The target was uL5, a protein of the bacterial large ribosomal subunit.

Target sequence: MSRLKDKYLNEMVPKMQEEFGIKNVLAAPKLSKVVINVGIGDAKDNSAVIEEITKNLAVLSGQKPKVAKAKKSISGFKLSKGQPVGVVVTLHGERMYNFLDKLVSVVLPKVRDFRGLSTQSFDSQGNYSVGLKEQAIFPEVSFQGPTVGGRIRGMEISLVTTAKDKEQSKRLLELLGVPFKKD

The binder was a nanobody, starting from: ELQLVESGGGLVQAGGSLTVSCAASGRTYGIPMMAWSRQAPGKERELVAGISNFDITKYADTVKGRFTISRDNAKNTLYLQMNSLKPEDTAMYYCAALGLSERDPAEADEYWGQGTQVTVSG

Computed backbone of the complex, before any changes:
């Protein structure tokens, strides 16, 4: 069992129940999934670059990603049905907790001039998103060398929660170790 | 559901400047690209500017050097700063997003706002 899953179940749930007045243990806020995506708009016609991005995401996430494709012709972006638009992986359970632990314990400390994550990147459903400018700060990508990507590409990491609002979501993520800015 | 609402349109004199904005609400993750498109009367809708979730931008040739697309991820807001406006820029300006499906993230759909009118006189 992952370190963060143990902490959530045994330590964080009782704490949040007390702090938020939650009577039903199943109603405590929890991390539901982690969604990682890389947009490929500038590389949509280059299958080799898409395969490279896919391999990088598989390595850093521990799960095979999917290439997201246009469901139908997308006139606003001049995309035909079936054209690639992104590479996505969705993590649940143990992989989700292990990825988050790596993100907060290993990856974020490597960010140049890191002062904490913005408190403004919550959506109205209590989800939180962070953009990383380069994948090479993940140790799995560094081991495979900088040429795996060929160029620097970032990713969007979305922490999807069952929290009802920003306050609960922020507290949940703080307890999981997410380092927010003090503002 | 992802919802897009534009604002900031209006009447402006030729040579002037205007900023339009697009507020995204509901689900705001899984959106690899956003864009501004415009439709002048009697013309087809055209892409004006696009931006990826990593700030890679693309512009129509007719607006390069005059328009700047940007986004504020903390506020889930897309902006279009329009400078040196010309009568030819008169159009309904639409915010668009390319969003990954929640049911099947391997599929992407197009989301549109209702538009905001920009009218350039002179």
């Amino acid at each position: 069992m992952s370190r963060l899953k143990d902490k959530y179940l045994n330590e964080m749930v009782p704490k949040m129940q007390e702090e938020f007045g939650i009577k039903n243990v199943l109603a405590a806020p929890k991390l539901s999934k982690v969604v990682i995506n890389v947009g490929i708009g500038d590389a949509k016609d280059n299958s080799a670059v898409i395969e490279e991005i896919t391999k990088n995401l598989a390595v850093l996430s521990g799960q095979k990603p999917k290439v997201a494709k246009a469901k139908k012709s997308i006139s606003g972006f001049k995309l035909s049905k079936g054209q690639p638009v992104g590479v996505v992986v969705t993590l649940h359970g143990e992989r989700m907790y292990n990825f988050l632990d790596k993100l907060v314990s290993v990856v974020l400390p490597k960010v140049r001039d890191f002062r904490g994550l913005s408190t403004q990147s919550f959506d109205s459903q209590g989800n939180y998103s962070v953009g990383l400018k380069e994948q090479a700060i993940f140790p799995e990508v560094s081991f495979q060398g900088p040429t795996v990507g060929g160029r620097i590409r970032g990713m969007e990491i979305s922490l999807v929660t069952t929290a009802k609002d920003k306050e609960q979501s922020k507290r949940l993520l703080e307890l999981l170790g997410v380092p927010f800015k003090k503002d | 559901e992802l919802q897009l609402v534009e604002s900031g349109g209006g009447l402006v004199q030729a040579g002037g400047s205007l900023t339009v904005s697009c507020a995204a609400s509901g689900r705001t993750y899984g959106i690899p690209m956003m864009a501004w498109s415009r439709q002048a009367p009697g013309k087809e809708r055209e892409l004006v500017a696009g931006i990826s979730n990593f700030d890679i931008t693309k512009y129509a040739d007719t607006v390069k050097g005059r328009f700047t697309i940007s986004r504020d991820n903390a506020k889930n807001t897309l902006y279009l700063q329009m400078n040196s406006l010309k009568p030819e820029d008169t159009a309904m300006y639409y915010c668009a997003a390319l969003g990954l499906s929640e049911r099947d993230p391997a599929e992407a759909d197009e989301y549109w706002g209702q538009g905001t009118q920009v009218t350039v006189s002179g």

The site covered a sheet carrying target residues V35, N37, V85 and V88, a strand around K69, and the following loop with K71, K72, I74 and F77. The nanobody's CDR3 lay along that strand and loop, while CDR1 and CDR2 reached across the sheet. Numbering is sequential along each chain, not by an antibody scheme. All structures and effects on binding came from computation, not experiment.

Each design was made from the best one so far, its parent, and compared with it.

## Design 1: positions 33 and 53

Changing M to S at position 33 and N to Q at position 53 was computed to be neutral, so the parent stayed. In CDR1, S33 still touched target F77. In CDR2, Q53 only grazed target N37 and G39, losing the asparagine's hydrogen bond to N37. Binder Y29 also shifted from target N127, S158 and V160 to V35.

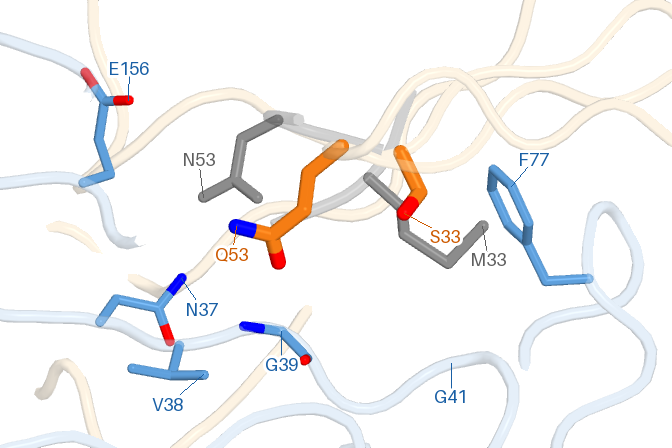
M to S at 33 and N to Q at 53 near target N37, G39 and F77, with old side chains gray, new ones orange and target residues blue. Dashes in these pictures mark polar contacts in a single prediction; only those that persist from model to model count as bonds in the text.

## Design 2: positions 29 and 109

Y to F at position 29, with D to V at position 109, made no appreciable computed difference, and neither was kept. The CDR1 ring retained target V160 but traded N127 and S158 for K33 and V35. Its backbone gained a hydrogen bond to target N37, while binder G30 and N53 lost theirs. Position 109 remained peripheral.

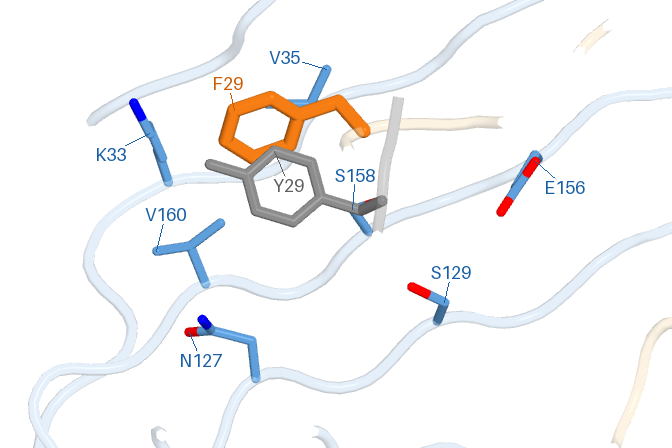
Y to F at 29 among target K33, V35, N127, S158 and V160.

## Design 3: position 110

Shortening E to D at position 110 was computed to be neutral and was not adopted. This CDR3 residue stayed against target I74, exchanging a hydrogen bond to the G76 backbone for a salt bridge with K72. Elsewhere, framework contacts appeared and binder D55 lost its salt bridge to target K133, so gains and losses may have balanced.

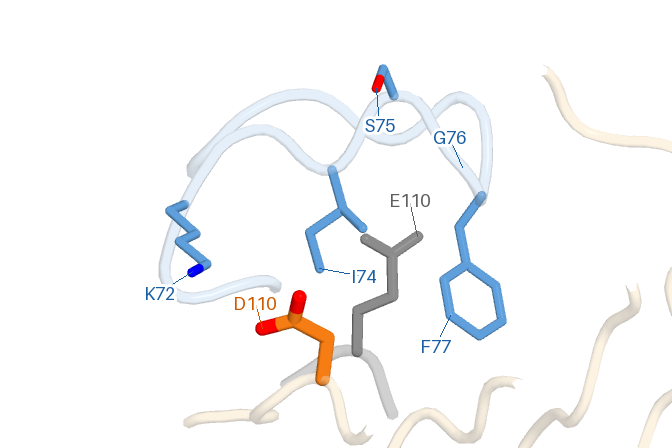
E to D at 110 beside target K72, I74 and G76.

## Design 4: position 53

On its own, N to Q at position 53 was computed to be favorable, and this became the parent. The longer amide kept the hydrogen bond to target N37 and also reached the backbone of G39, a plausible source of the gain. By inference, serine at binder position 33 had cancelled that benefit in design 1.

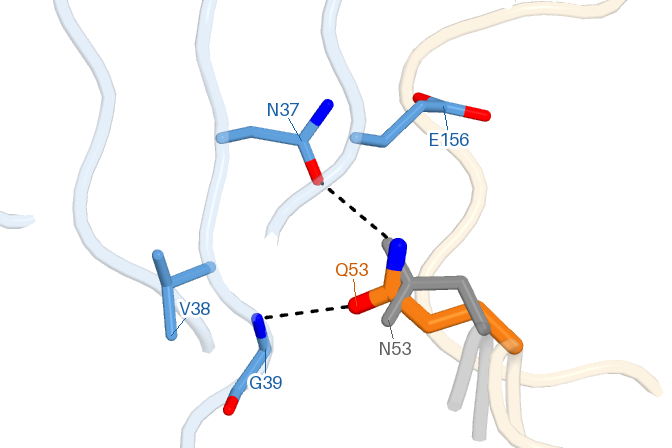
N to Q at 53 beside target N37, V38 and G39.

## Design 5: positions 30 and 54

Together, G to Y at position 30 and F to M at position 54 were computed to be unfavorable and were dropped. Y30 met target V35 but lacked the glycine's backbone hydrogen bond to E156. M54 lay against target G154 as the phenylalanine had, while binder Q53 lost its bond to target G39. Either change could have been responsible.

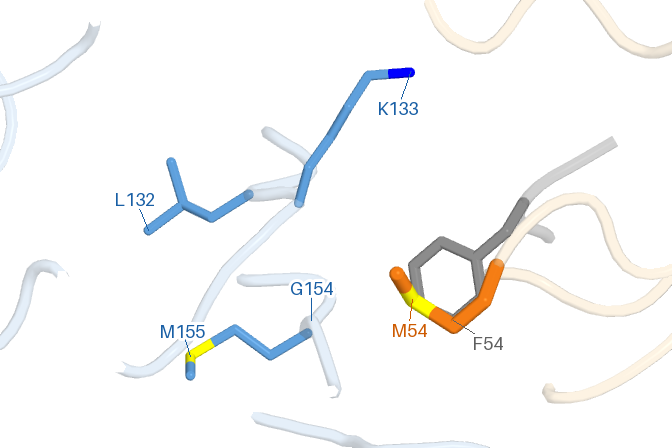
F to M at 54 near target G154 and M155.

## Design 6: position 110

Reversing the charge, E to R at position 110, was computed to be unfavorable, leaving the parent in place. Arginine still touched target I74 and found a hydrogen bond to the S73 backbone in place of G76. However, it brought positive charge close to target K72. Repulsion would explain why aspartate was tolerated here and arginine was not.

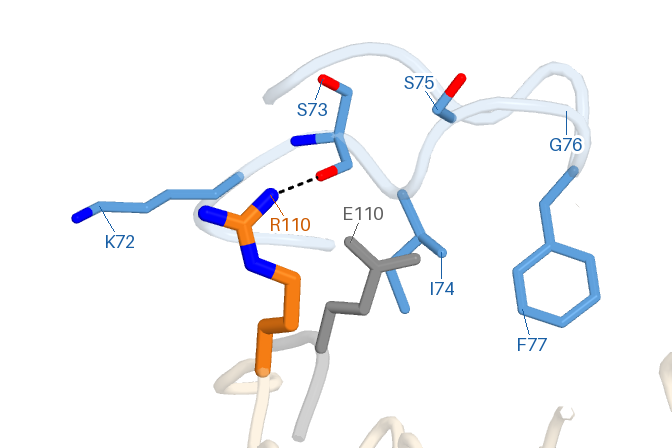
E to R at 110 beside target K72, S73 and I74.

## Design 7: position 29

The single change of Y to F at position 29 was computed to be unfavorable, so tyrosine stayed. Both rings rested against target N127, S158 and V160, and only a framework contact, binder A74 with target Q120, disappeared. The hydroxyl may suit this partly polar patch, but the contacts offered no clear explanation. In the neutral design 2, the phenylalanine had sat differently.

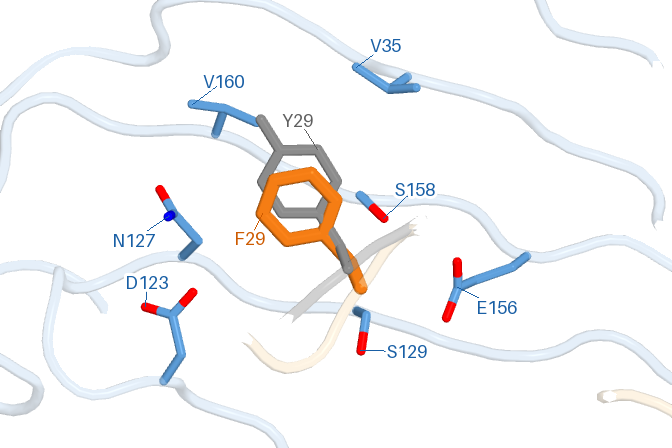
Y to F at 29 with target N127, S158 and V160.

## Design 8: position 35

Enlarging A to Y at position 35 left the computed result about level, and alanine was retained. The ring kept target F77 and added I74. Nearby, binder R27 and Y29 gained hydrogen bonds, but T28 lost target D123 and G30 lost its bond to target E156. There was apparently room for bulk, without net benefit.

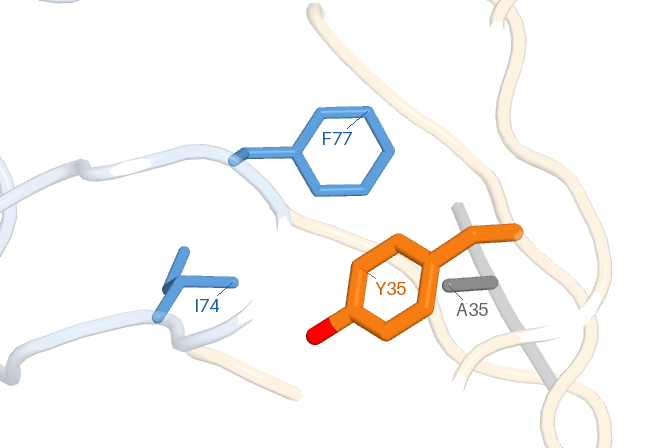
A to Y at 35 next to target I74 and F77.

## Design 9: position 107

E to D at position 107 was computed to be neutral and was not carried forward. The glutamate had only brushed target K69 and K71, and aspartate settled against K71. Both offered negative charge near these lysines, and the length seemed to matter little.

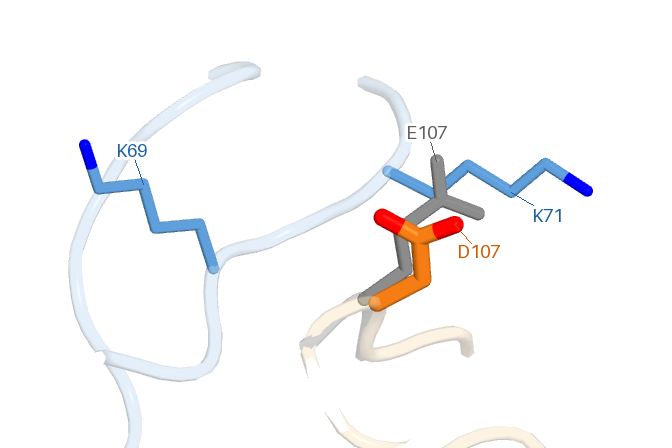
E to D at 107 near target K69 and K71.

## Design 10: positions 105 and 108

Combining P to I at position 105 with A to K at position 108 was computed to be strongly unfavorable, and both were discarded. The variant could not be placed reliably on the target. In the parent, P105 had touched target V88, while A108 sat against V85 and made backbone hydrogen bonds with K69 and K71. A long cationic side chain might disrupt that pairing, though its effect was not isolated.

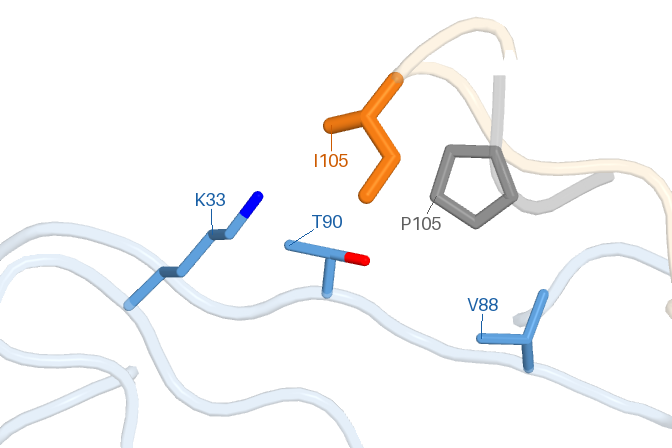
P to I at 105, overlaid on the parent's pose, near target K33, V88 and T90.

## Design 11: position 98

For L to H at position 98, the computed effect was strongly unfavorable, and leucine stayed. This CDR3 side chain had nestled among target F77, L79 and V85. With histidine, no trustworthy model of the complex emerged, so its contacts were unknown. A polar ring was probably a poor match for that hydrophobic cluster.

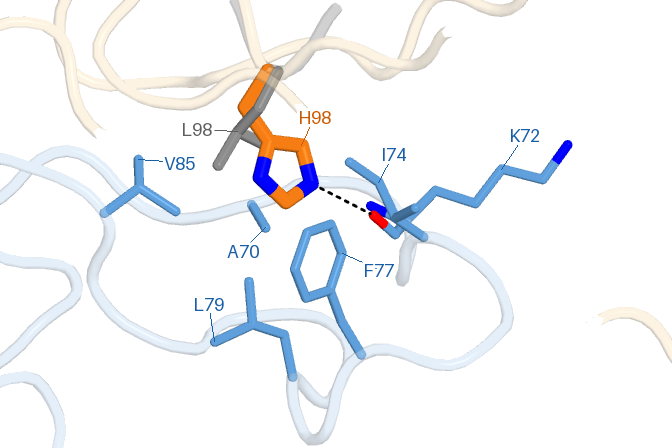
L to H at 98 with target F77, L79 and V85.

## Design 12: position 32

Changing P to L at position 32 was computed to be favorable and supplied the next parent. The CDR1 proline had scarcely reached target G39 and V85, whereas leucine made proper contact with V85. Better nonpolar packing probably helped, even though binder A74 lost contact with target Q120.

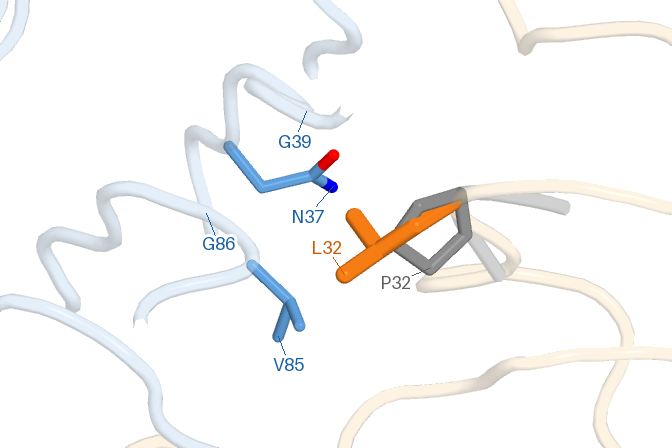
P to L at 32 near target G39 and V85.

## Design 13: position 32

L to D at position 32 was computed to be unfavorable, so leucine was kept. Aspartate touched target G39 and V85 and hydrogen-bonded to N37, but binder Q53 lost its own bond to N37. Competition for that amide, and the cost of desolvating a charge beside a valine, could both have contributed.

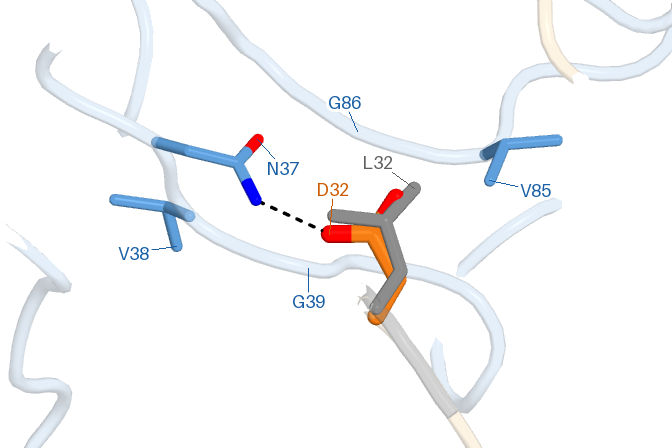
L to D at 32 beside target N37, G39 and V85.

## Design 14: position 108

The change of A to E at position 108 was computed to be strongly unfavorable and was rejected. Glutamate contacted target A70 and V85 and bonded to the K71 backbone, but the alanine's backbone-to-backbone pairing with K69 and K71 was gone. Binder E110 also lost its bond to target G76. A new salt bridge from binder D109 to target K71 evidently could not compensate, suggesting that the pairing mattered more than complementary charge.

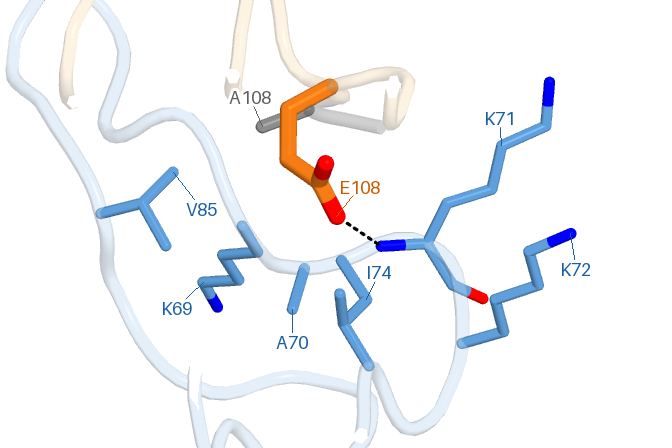
A to E at 108 among target K69, A70, K71 and V85.

## Design 15: positions 101 and 105

S to E at position 101, together with P to L at position 105, was computed to be favorable, and both entered the parent. Serine had made no consistent contact, whereas E101 lay against target K71, an electrostatically reasonable neighbor. At 105, leucine reached target V35 instead of V88. Binder D109 also gained a salt bridge with target K72. The contributions of the two changes could not be separated.

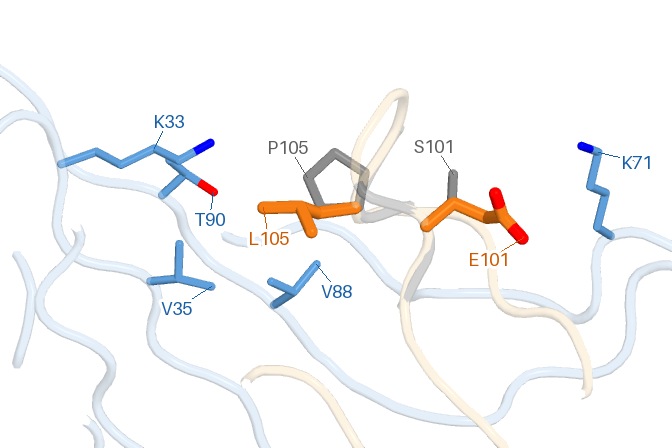
S to E at 101 and P to L at 105 near target V35, K71 and V88.

## Design 16: positions 29 and 105

Pairing Y to F at position 29 with L to P at position 105 was computed to be unfavorable, and the parent stood. F29 kept the tyrosine's contacts with target V35, N127, S158 and V160, while proline returned from V35 to V88. The result agreed with design 7, so it did not establish a separate benefit for leucine.

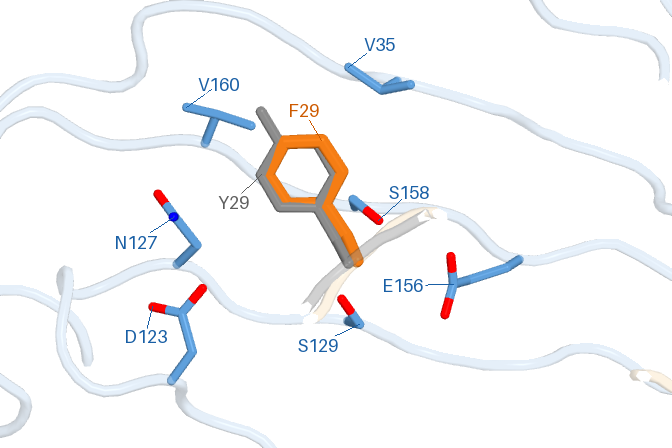
Y to F at 29 among target V35, N127, S158 and V160.

## The best design and what the target favors

Design 15 was the best overall: ELQLVESGGGLVQAGGSLTVSCAASGRTYGILMMAWSRQAPGKERELVAGISQFDITKYADTVKGRFTISRDNAKNTLYLQMNSLKPEDTAMYYCAALGLEERDLAEADEYWGQGTQVTVSG

It carried P to L at position 32, N to Q at 53, S to E at 101 and P to L at 105. It was computed to be far more favorable than the start, with a confidently predicted interface.

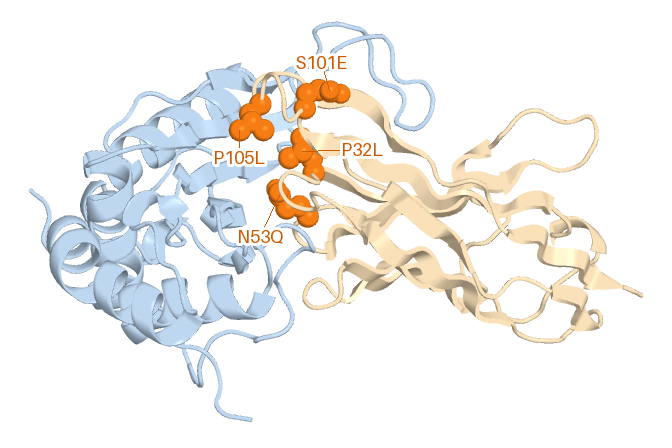
The final complex, with the target pale blue, the binder pale orange and side chains that differ from the start as orange spheres.

The predictions favored a CDR3 whose backbone paired with target K69 and K71 through binder A106 and A108, with a small side chain at 108. They also favored nonpolar cover for target F77, L79 and V85, centered on binder L98 and supported by L32, M33, A35 and A96. Across the sheet, the preferred binder residues were tyrosine at 29 and a glutamine at 53 long enough to reach target N37 and G39, with G30 and F54 retained.

Near target K71 and K72, the models favored acidic side chains. Either acid served at binder positions 107 and 110, and E101 was favorable in combination with L105. They argued against histidine at 98, aspartate at 32, positive charge at 110 and a long charged side chain at 108.